Target, translation initiation factor IF-2 from Lactobacillales (possibly a single domain): MEGVKVTIVHSAVGAINESDVTLAEASNAFIVGFNVRPTPQARQQAEADDVEIRLHSIIYKVIEEMEEAMKGMLDPEFEEKVIGEAVIRETFKVSKVGTIGGFMVINGKVTRDSKVRVIRDGVVIYDGELASLKHYKDDVKEVTNGREGGLMIDGYNDIKMDDVIEAYVMEEIKR

Starting binder: PSLEEIRREFRERMLRQIPEAHERINERRRRLGRPPISGLIFIIQPGEGPEPVEPGEDTIEFDEETIELFRRLLEELRRSQ

The two are predicted to dock like this:
Amino acid sequence: MEGVKVTIVHSAVGAINESDVTLAEASNAFIVGFNVRPTPQARQQAEADDVEIRLHSIIYKVIEEMEEAMKGMLDPEFEEKVIGEAVIRETFKVSKVGTIGGFMVINGKVTRDSKVRVIRDGVVIYDGELASLKHYKDDVKEVTNGREGGLMIDGYNDIKMDDVIEAYVMEEIKR
Amino acid sequence: PSLEEIRREFRERMLRQIPEAHERINERRRRLGRPPISGLIFIIQPGEGPEPVEPGEDTIEFDEETIELFRRLLEELRRSQ
Repeated sequence: MEGVKVTIVHSAVGAINESDVTLAEASNAFIVGFNVRPTPQARQQAEADDVEIRLHSIIYKVIEEMEEAMKGMLDPEFEEKVIGEAVIRETFKVSKVGTIGGFMVINGKVTRDSKVRVIRDGVVIYDGELASLKHYKDDVKEVTNGREGGLMIDGYNDIKMDDVIEAYVMEEIKR
Repeated sequence: PSLEEIRREFRERMLRQIPEAHERINERRRRLGRPPISGLIFIIQPGEGPEPVEPGEDTIEFDEETIELFRRLLEELRRSQ
């Protein structure tokens, strides 16, 4: 099979910024990010310039992207779909159980089945699953925009005030 | 060797070398009094295109032997398709 040659044009530590998007456009390349987010400006530029950004929280997925590009068959069967954002307003430590983050949904919704990212100062510091989702005292399946809730993240207790919780699901691309 | 064996070797080498490079970058940052960074960016060009850019301070660098291995492994994957 010929016609696909994969080159790592650039690899670096850091957030995805506008210069990365410019380089990717000039190189007819796409960007794969591991535990990073594009800046708002970089996201806007990528949309305008038709530069694809793929985000992962598992390093072997990045390696798989390189393999798929080599095959000339980038078949994006699934993509992440952000369904909501919440801001941590307070935290409670529960002895021998973990840390509960009290949050307010500021966009969309947070669902019990969604995956979550903890974003601090514009950097994804954790990506995982919820251990619980509550509204008041009750376990619930979702908390919608403008409402408060409590969450625990499976395996992660370093939640702090003002952390942004980005809720997302993996959705199959229909094309 | 089978395509599965070649894919496994590629993954194993990448899983070893990327964290090693990441650590070297963060050690350099520490010496300069800078905080470590956990995020990684890869700009990947499928197909023919321009030469890779010159590395900067925080660029993940692969040695020539590793780059040649990338080329060989990717070529074998392509040929085995």

The site combines target strands around K5–A12 and F30–F34 with a helical surface that includes I59, I63, M66, E67 and M70. The binder lays its first strand between those strands and its first helix against that surface. All structures and binding outcomes here come from computation, not measurement. Each step alters the current lead, meaning the best design so far.

Problem: Could F10L/F42A/R78K cost the starting binder some of its predicted grip?

Solution: Yes, the predicted grip loosens, and no reliable pose emerges. In the starting binder, F10 of the first helix rests on target I63 and E67, and F42 of the first strand on target S11, V62 and M66. R78, in the second helix, only grazes the target. Removing both rings plausibly leaves nonpolar surface uncovered, but no single change can be blamed. The lead stands.

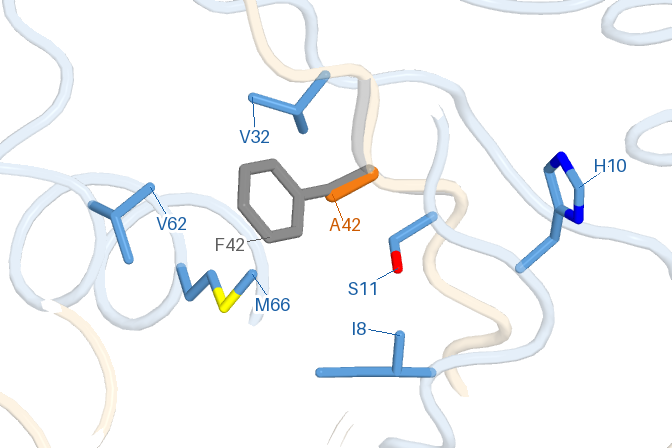
F42A near target V32, V62 and M66, with the old side chain gray, the new one orange and target residues blue. In every panel, a dashed line is a polar contact in that particular model; the text goes by what most predictions agree on, which may be fewer bonds.

Problem: Would S38P/I41T/E57R be a gain or a loss for predicted binding?

Solution: A large predicted gain, and this variant becomes the current lead. The pose shifts. In the first strand, I41 paired its backbone with target A12 and lay against G14, A15 and I16; T41 pairs with target V9 and contacts V9 and I16. Loop residue E57 had no stable partner, whereas R57 touches target V9, hydrogen-bonds to S19 and forms a salt bridge with D20. P38, like the serine before it, makes only glancing contact. Binder I25 and I37 trade target V13 for H10. The new strand alignment and charge pair may both help, though credit belongs to the changes as a set.

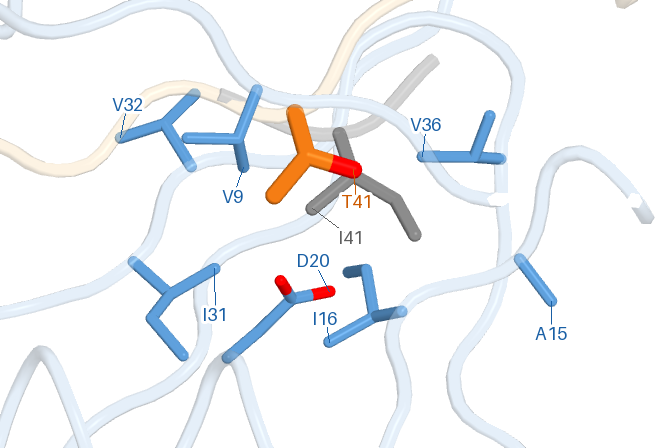
I41T near target V9, I16 and D20.

Problem: Is the P52L variant worth synthesizing for tighter binding?

Solution: Probably not; predicted binding looks unchanged. The binder's loop proline sits against target L23, while leucine merely brushes target V6. Binder R57 also loses its salt bridge to target D20, suggesting that this pair alone does not account for the previous gain. The lead stays.

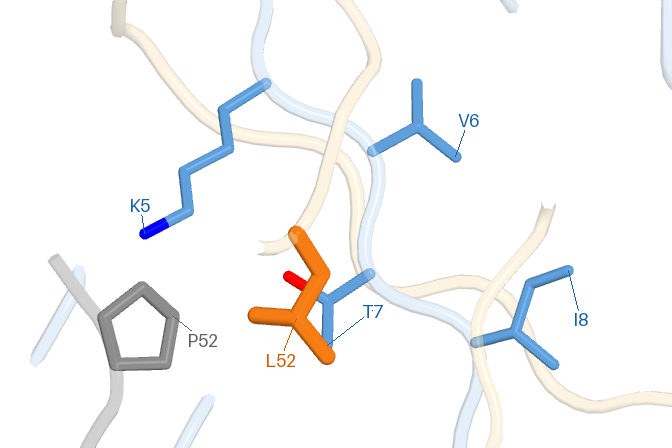
P52L near target K5, V6 and T7, with the old binder laid onto the new pose.

Problem: Could I37E, in the loop before the first strand, weaken the modelled hold?

Solution: Yes, the modelled hold weakens, so I37 stays. Isoleucine lies against target H10 and G14; glutamate lies against V13 and G14. The pose shifts, restoring several contacts of the starting design, and binder R29 loses its hydrogen bond to the backbone of target A12. A nonpolar side chain here may help secure the lead's alignment.

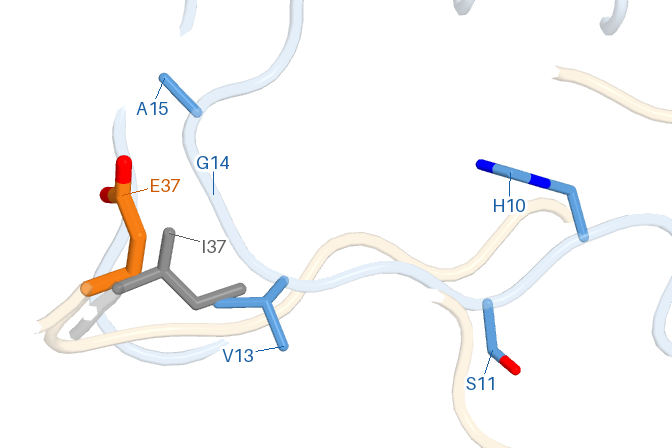
I37E near target H10, V13 and G14.

Problem: Would F10M help or hurt predicted binding?

Solution: It is predicted to hurt, and F10 is kept. The binder's ring covers target M66, E67 and M70, but methionine reaches only the latter two. The binder's far end also gives up contacts with target M70 and L74. A broad, rigid ring probably fits this helical surface better than a flexible chain.

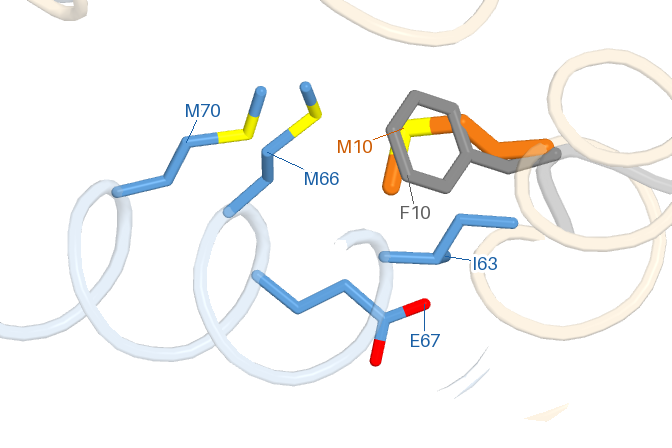
F10M near target M66, E67 and M70.

Problem: Does G39W merit synthesis if the goal is tighter binding?

Solution: No, it is predicted to bind worse, and the lead is unchanged. The binder's loop glycine skims target F34, N35 and V36. Tryptophan settles against target G14, N35 and V36, but binder R29 loses its bond to target A12, and binder I37 leaves target G14. The added contact seems to come at the expense of the surrounding fit.

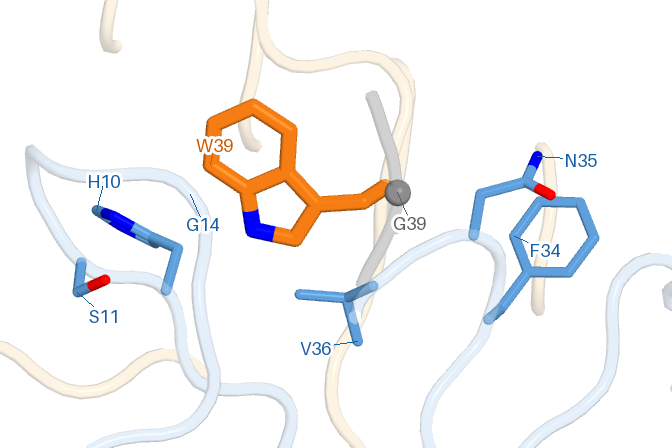
G39W near target G14, N35 and V36.

Problem: Could R28Q/T41Q/L77Y reduce the binder's expected grip?

Solution: No, the expected grip stays about as before, and the changes are not carried forward. Binder position 28, in the first helix, has no lasting target contact either way. Q41 preserves threonine's contacts with target V9 and I16 and adds a hydrogen bond to D20. In the second helix, Y77 leans on target K71, which leucine only grazed. These additions bring no net benefit, although opposing effects could be cancelling.

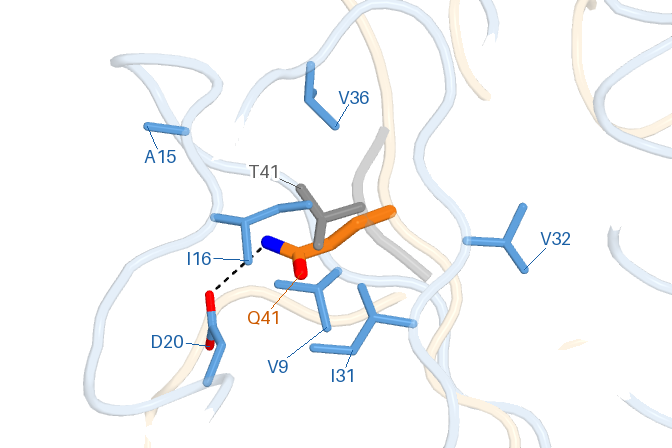
T41Q near target V9, I16 and D20.

Problem: Would M14W, in the first helix, be a gain or a loss in modelled affinity?

Solution: A modelled loss, so M14 remains. Both side chains contact target I63 and M66. Elsewhere, binder I60 loses its backbone hydrogen bond to target I8, and binder F62 leaves target V6. The bulky ring may displace these parts of the binder while finding no new partner itself.

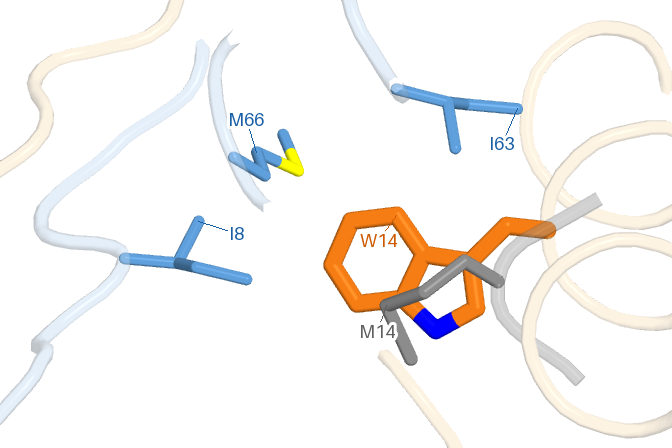
M14W near target I8, I63 and M66.

Problem: Is T41F a promising variant to make for higher affinity?

Solution: No, it is predicted to bind far worse, and T41 stays. Threonine fits against target V9 and I16 while its backbone pairs with V9. Phenylalanine yields no trustworthy pose, so its contacts are unknown. Since glutamine was accommodated, the trouble may be the ring's width and rigidity.

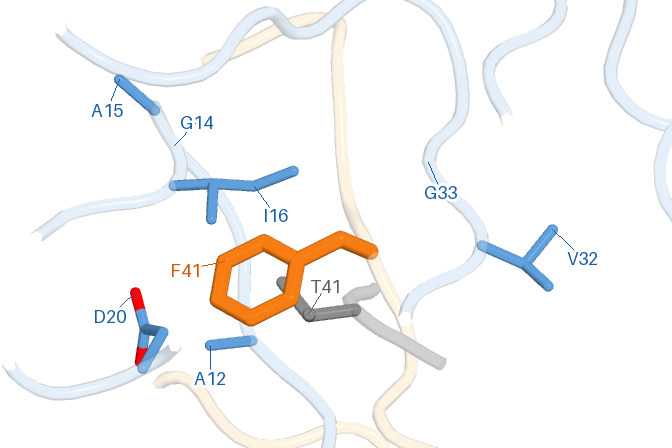
T41F near target A15, I16 and D20.

Problem: Could G39A cost the binder some of its predicted hold?

Solution: Yes, the predicted hold loosens greatly, and G39 is retained. Glycine makes only light contact with target F34–V36, yet adding a methyl group leaves no dependable pose. Size alone cannot explain this, because tryptophan did less harm. The loop may need a backbone shape that glycine adopts most easily.

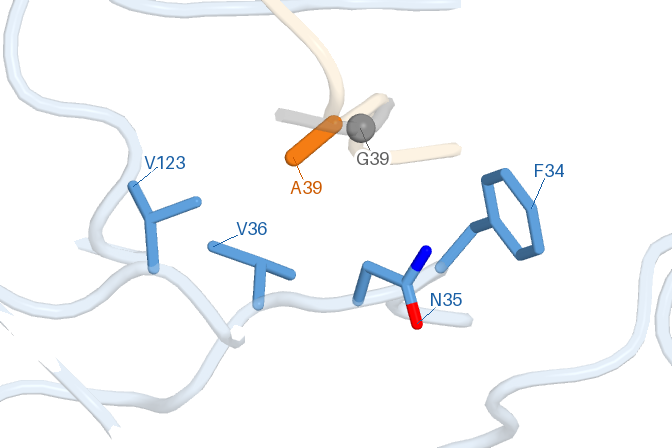
G39A near target F34, N35 and V36.

Problem: Would T41K raise or lower predicted affinity?

Solution: It lowers predicted affinity sharply, and the lead stands. Lysine might seem a natural partner for nearby target D20, but no convincing pose forms to replace threonine's fit against target V9 and I16. A charge may be hard to bury beside these nonpolar residues, where neutral threonine and glutamine both fit.

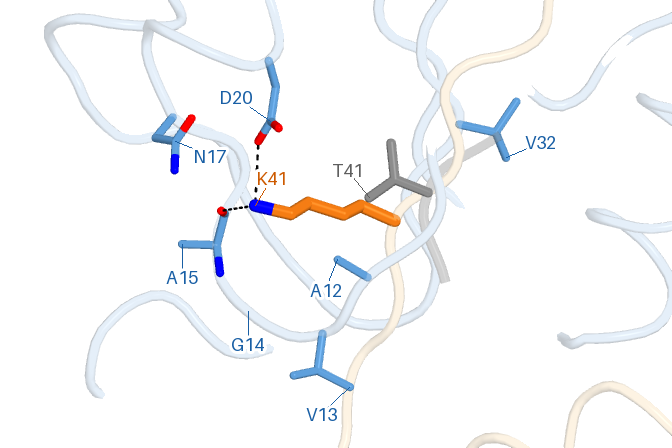
T41K near target A15, N17 and D20.

Problem: Is F10Y worth synthesizing in pursuit of tighter binding?

Solution: Probably not; computed binding is about the same, so F10 stays. Tyrosine contacts target I63 and M70, where phenylalanine contacts M66, E67 and M70. Set beside the methionine result, this suggests that the aromatic ring matters and the hydroxyl adds little.

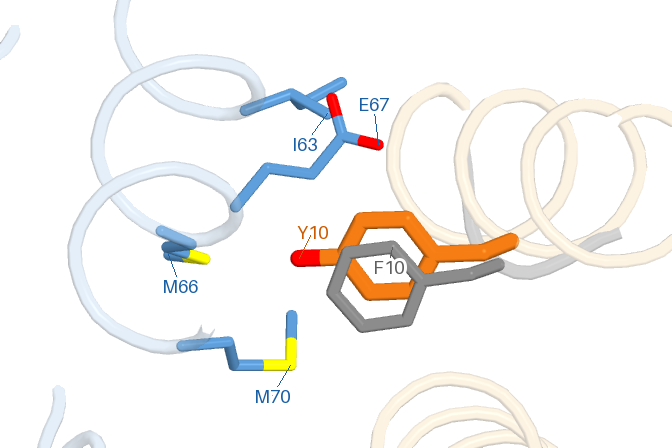
F10Y near target I63, M66 and M70.

Problem: Could R11L/F42Q/L74V loosen the modelled grip?

Solution: Yes, the modelled grip loosens greatly, with no credible pose, and the lead is kept. Binder R11, in the first helix, lies on target I63 and forms a salt bridge with E67, which leucine cannot do. Binder F42 sits among target I8, V32, V62 and M66, a greasy setting for polar glutamine. Binder L74, in the second helix, touches the target's own L74, and valine is shorter. Any of these could contribute.

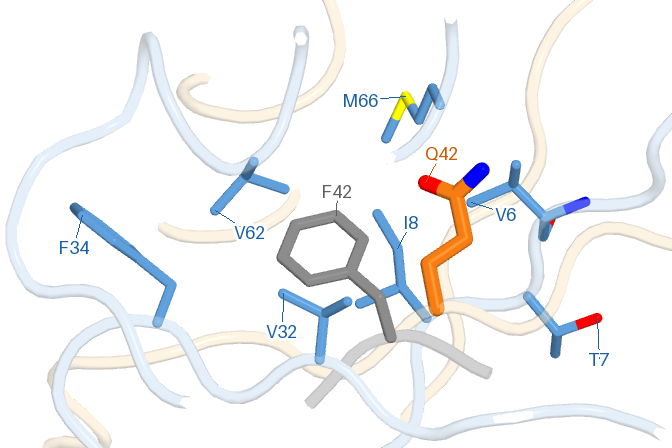
F42Q near target I8, V32, V62 and M66, with the variant laid onto the earlier design's pose.

Problem: Would F42I be a gain or a loss for computed binding?

Solution: A computed gain, and it becomes the current lead. Isoleucine keeps the backbone hydrogen bond to target V32 and the contact with M66, but drops phenylalanine's side-chain contacts with I8, V32 and V62. Elsewhere, binder L15 reaches target I59 and binder I44 reaches target A69, while some other contacts lapse. The contacts alone do not explain the gain. Isoleucine's branched shape favors strands, so it may steady the pairing while staying nonpolar.

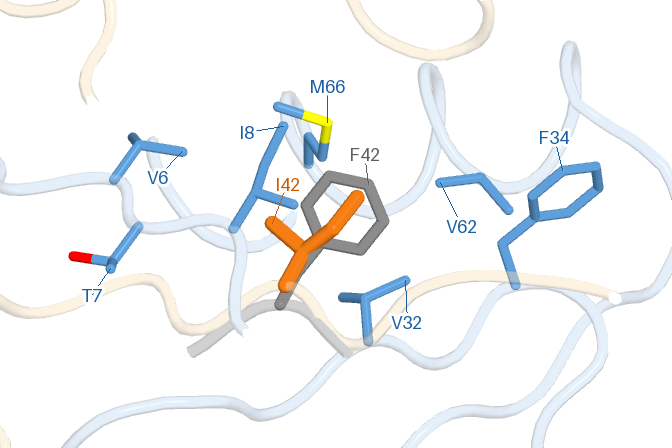
F42I near target I8, V32, V62 and M66.

Problem: Is the G49E variant worth making if tighter binding is the aim?

Solution: Yes, likely worth it: predicted binding improves, and E49 joins the current lead. Glycine, in the loop after the binder's first strand, just brushes target K5. Glutamate has no persistent target contact, and binder P50 loses its contact with target S27. Nothing in these contacts accounts for the improvement.

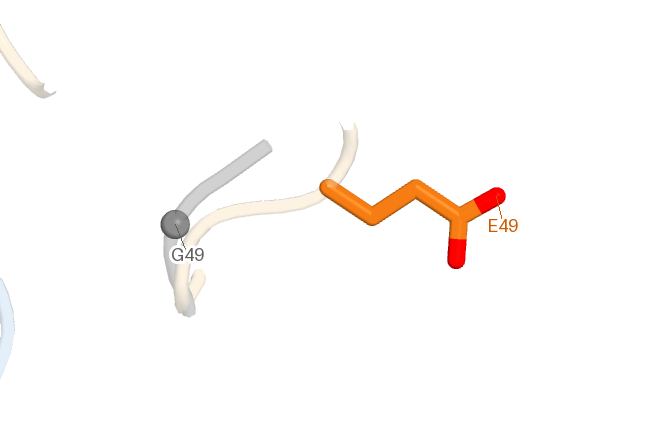
G49E with the old binder laid onto the new pose and no target residue close enough to be drawn.

Problem: Could P50E, in the same loop, cost some predicted grip?

Solution: No, the predicted grip is about as before, and P50 stays. Proline rests against target K5, while glutamate scarcely meets it and forms no salt bridge. Binder G47 gains a backbone hydrogen bond to target K5, and binder E51 contacts target L23, so the loop may simply be exchanging comparable contacts.

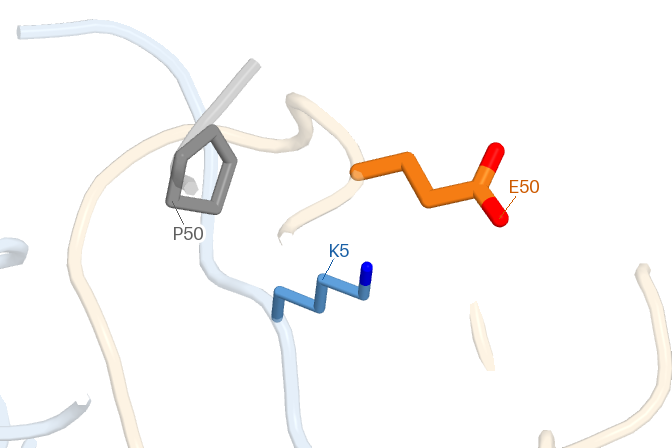
P50E near target K5, with the old binder laid onto the new pose.

Problem: Would Q45W, in the first strand, help or hurt modelled binding?

Solution: It hurts modelled binding greatly, so Q45 is kept. Glutamine pairs its backbone with target K5, hydrogen-bonds to S27 and touches A29. Tryptophan lies against target L23, S27 and A29 but makes neither hydrogen bond, and binder T41 loses its packing against target V9. The ring probably disturbs the strand pairing by more than its nonpolar contact can repay.

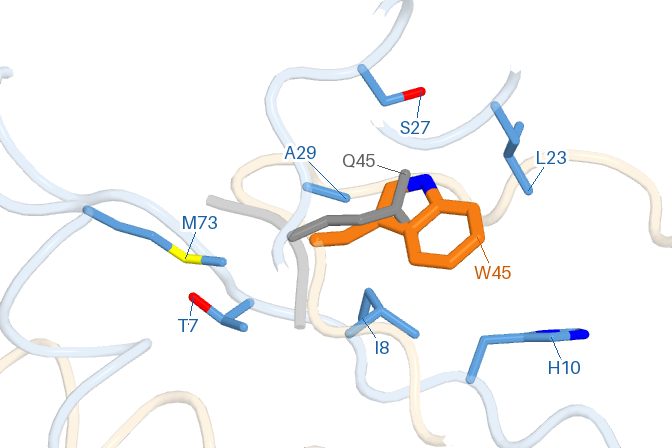
Q45W near target L23, S27 and A29.

The best design overall carries S38P/I41T/F42I/G49E/E57R. It is predicted to bind far better than the start, with a confidently modelled interface.

Final binder: PSLEEIRREFRERMLRQIPEAHERINERRRRLGRPPIPGLTIIIQPGEEPEPVEPGRDTIEFDEETIELFRRLLEELRRSQ

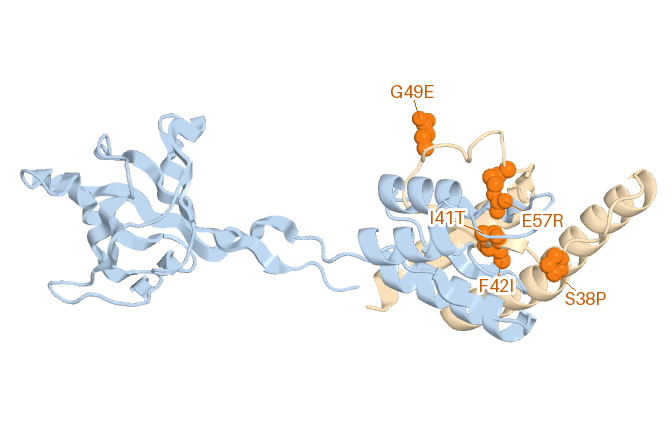
The final complex, with the target pale blue, the binder pale orange and side chains that differ from the start as orange spheres.

For this target, the predictions favor a binder strand, positions 40–45, whose backbone pairs with target K5, T7 and V9 on one side and F30, V32 and F34 on the other. Along it, they favor a neutral polar residue such as threonine at 41, isoleucine at 42 against target M66, and glutamine at 45 beside target S27. Leading into it, nonpolar I37 meets target H10, and position 39 does best as glycine.

Against the target's helical surface, they favor an aromatic ring at binder position 10 and methionine over tryptophan at 14. Binder R7 and R11 pair with target E67, and binder R57 with target D20, though none of these arginines is tested alone. Glutamate at binder position 49 is favored for reasons that remain unclear.

The predictions argue against tryptophan at binder positions 14, 39 and 45, alanine at 39, glutamate at 37, methionine at 10, and phenylalanine or lysine at 41. A larger side chain that touches more of the target is not expected to help if it unsettles the strand pairing or the neighboring loop.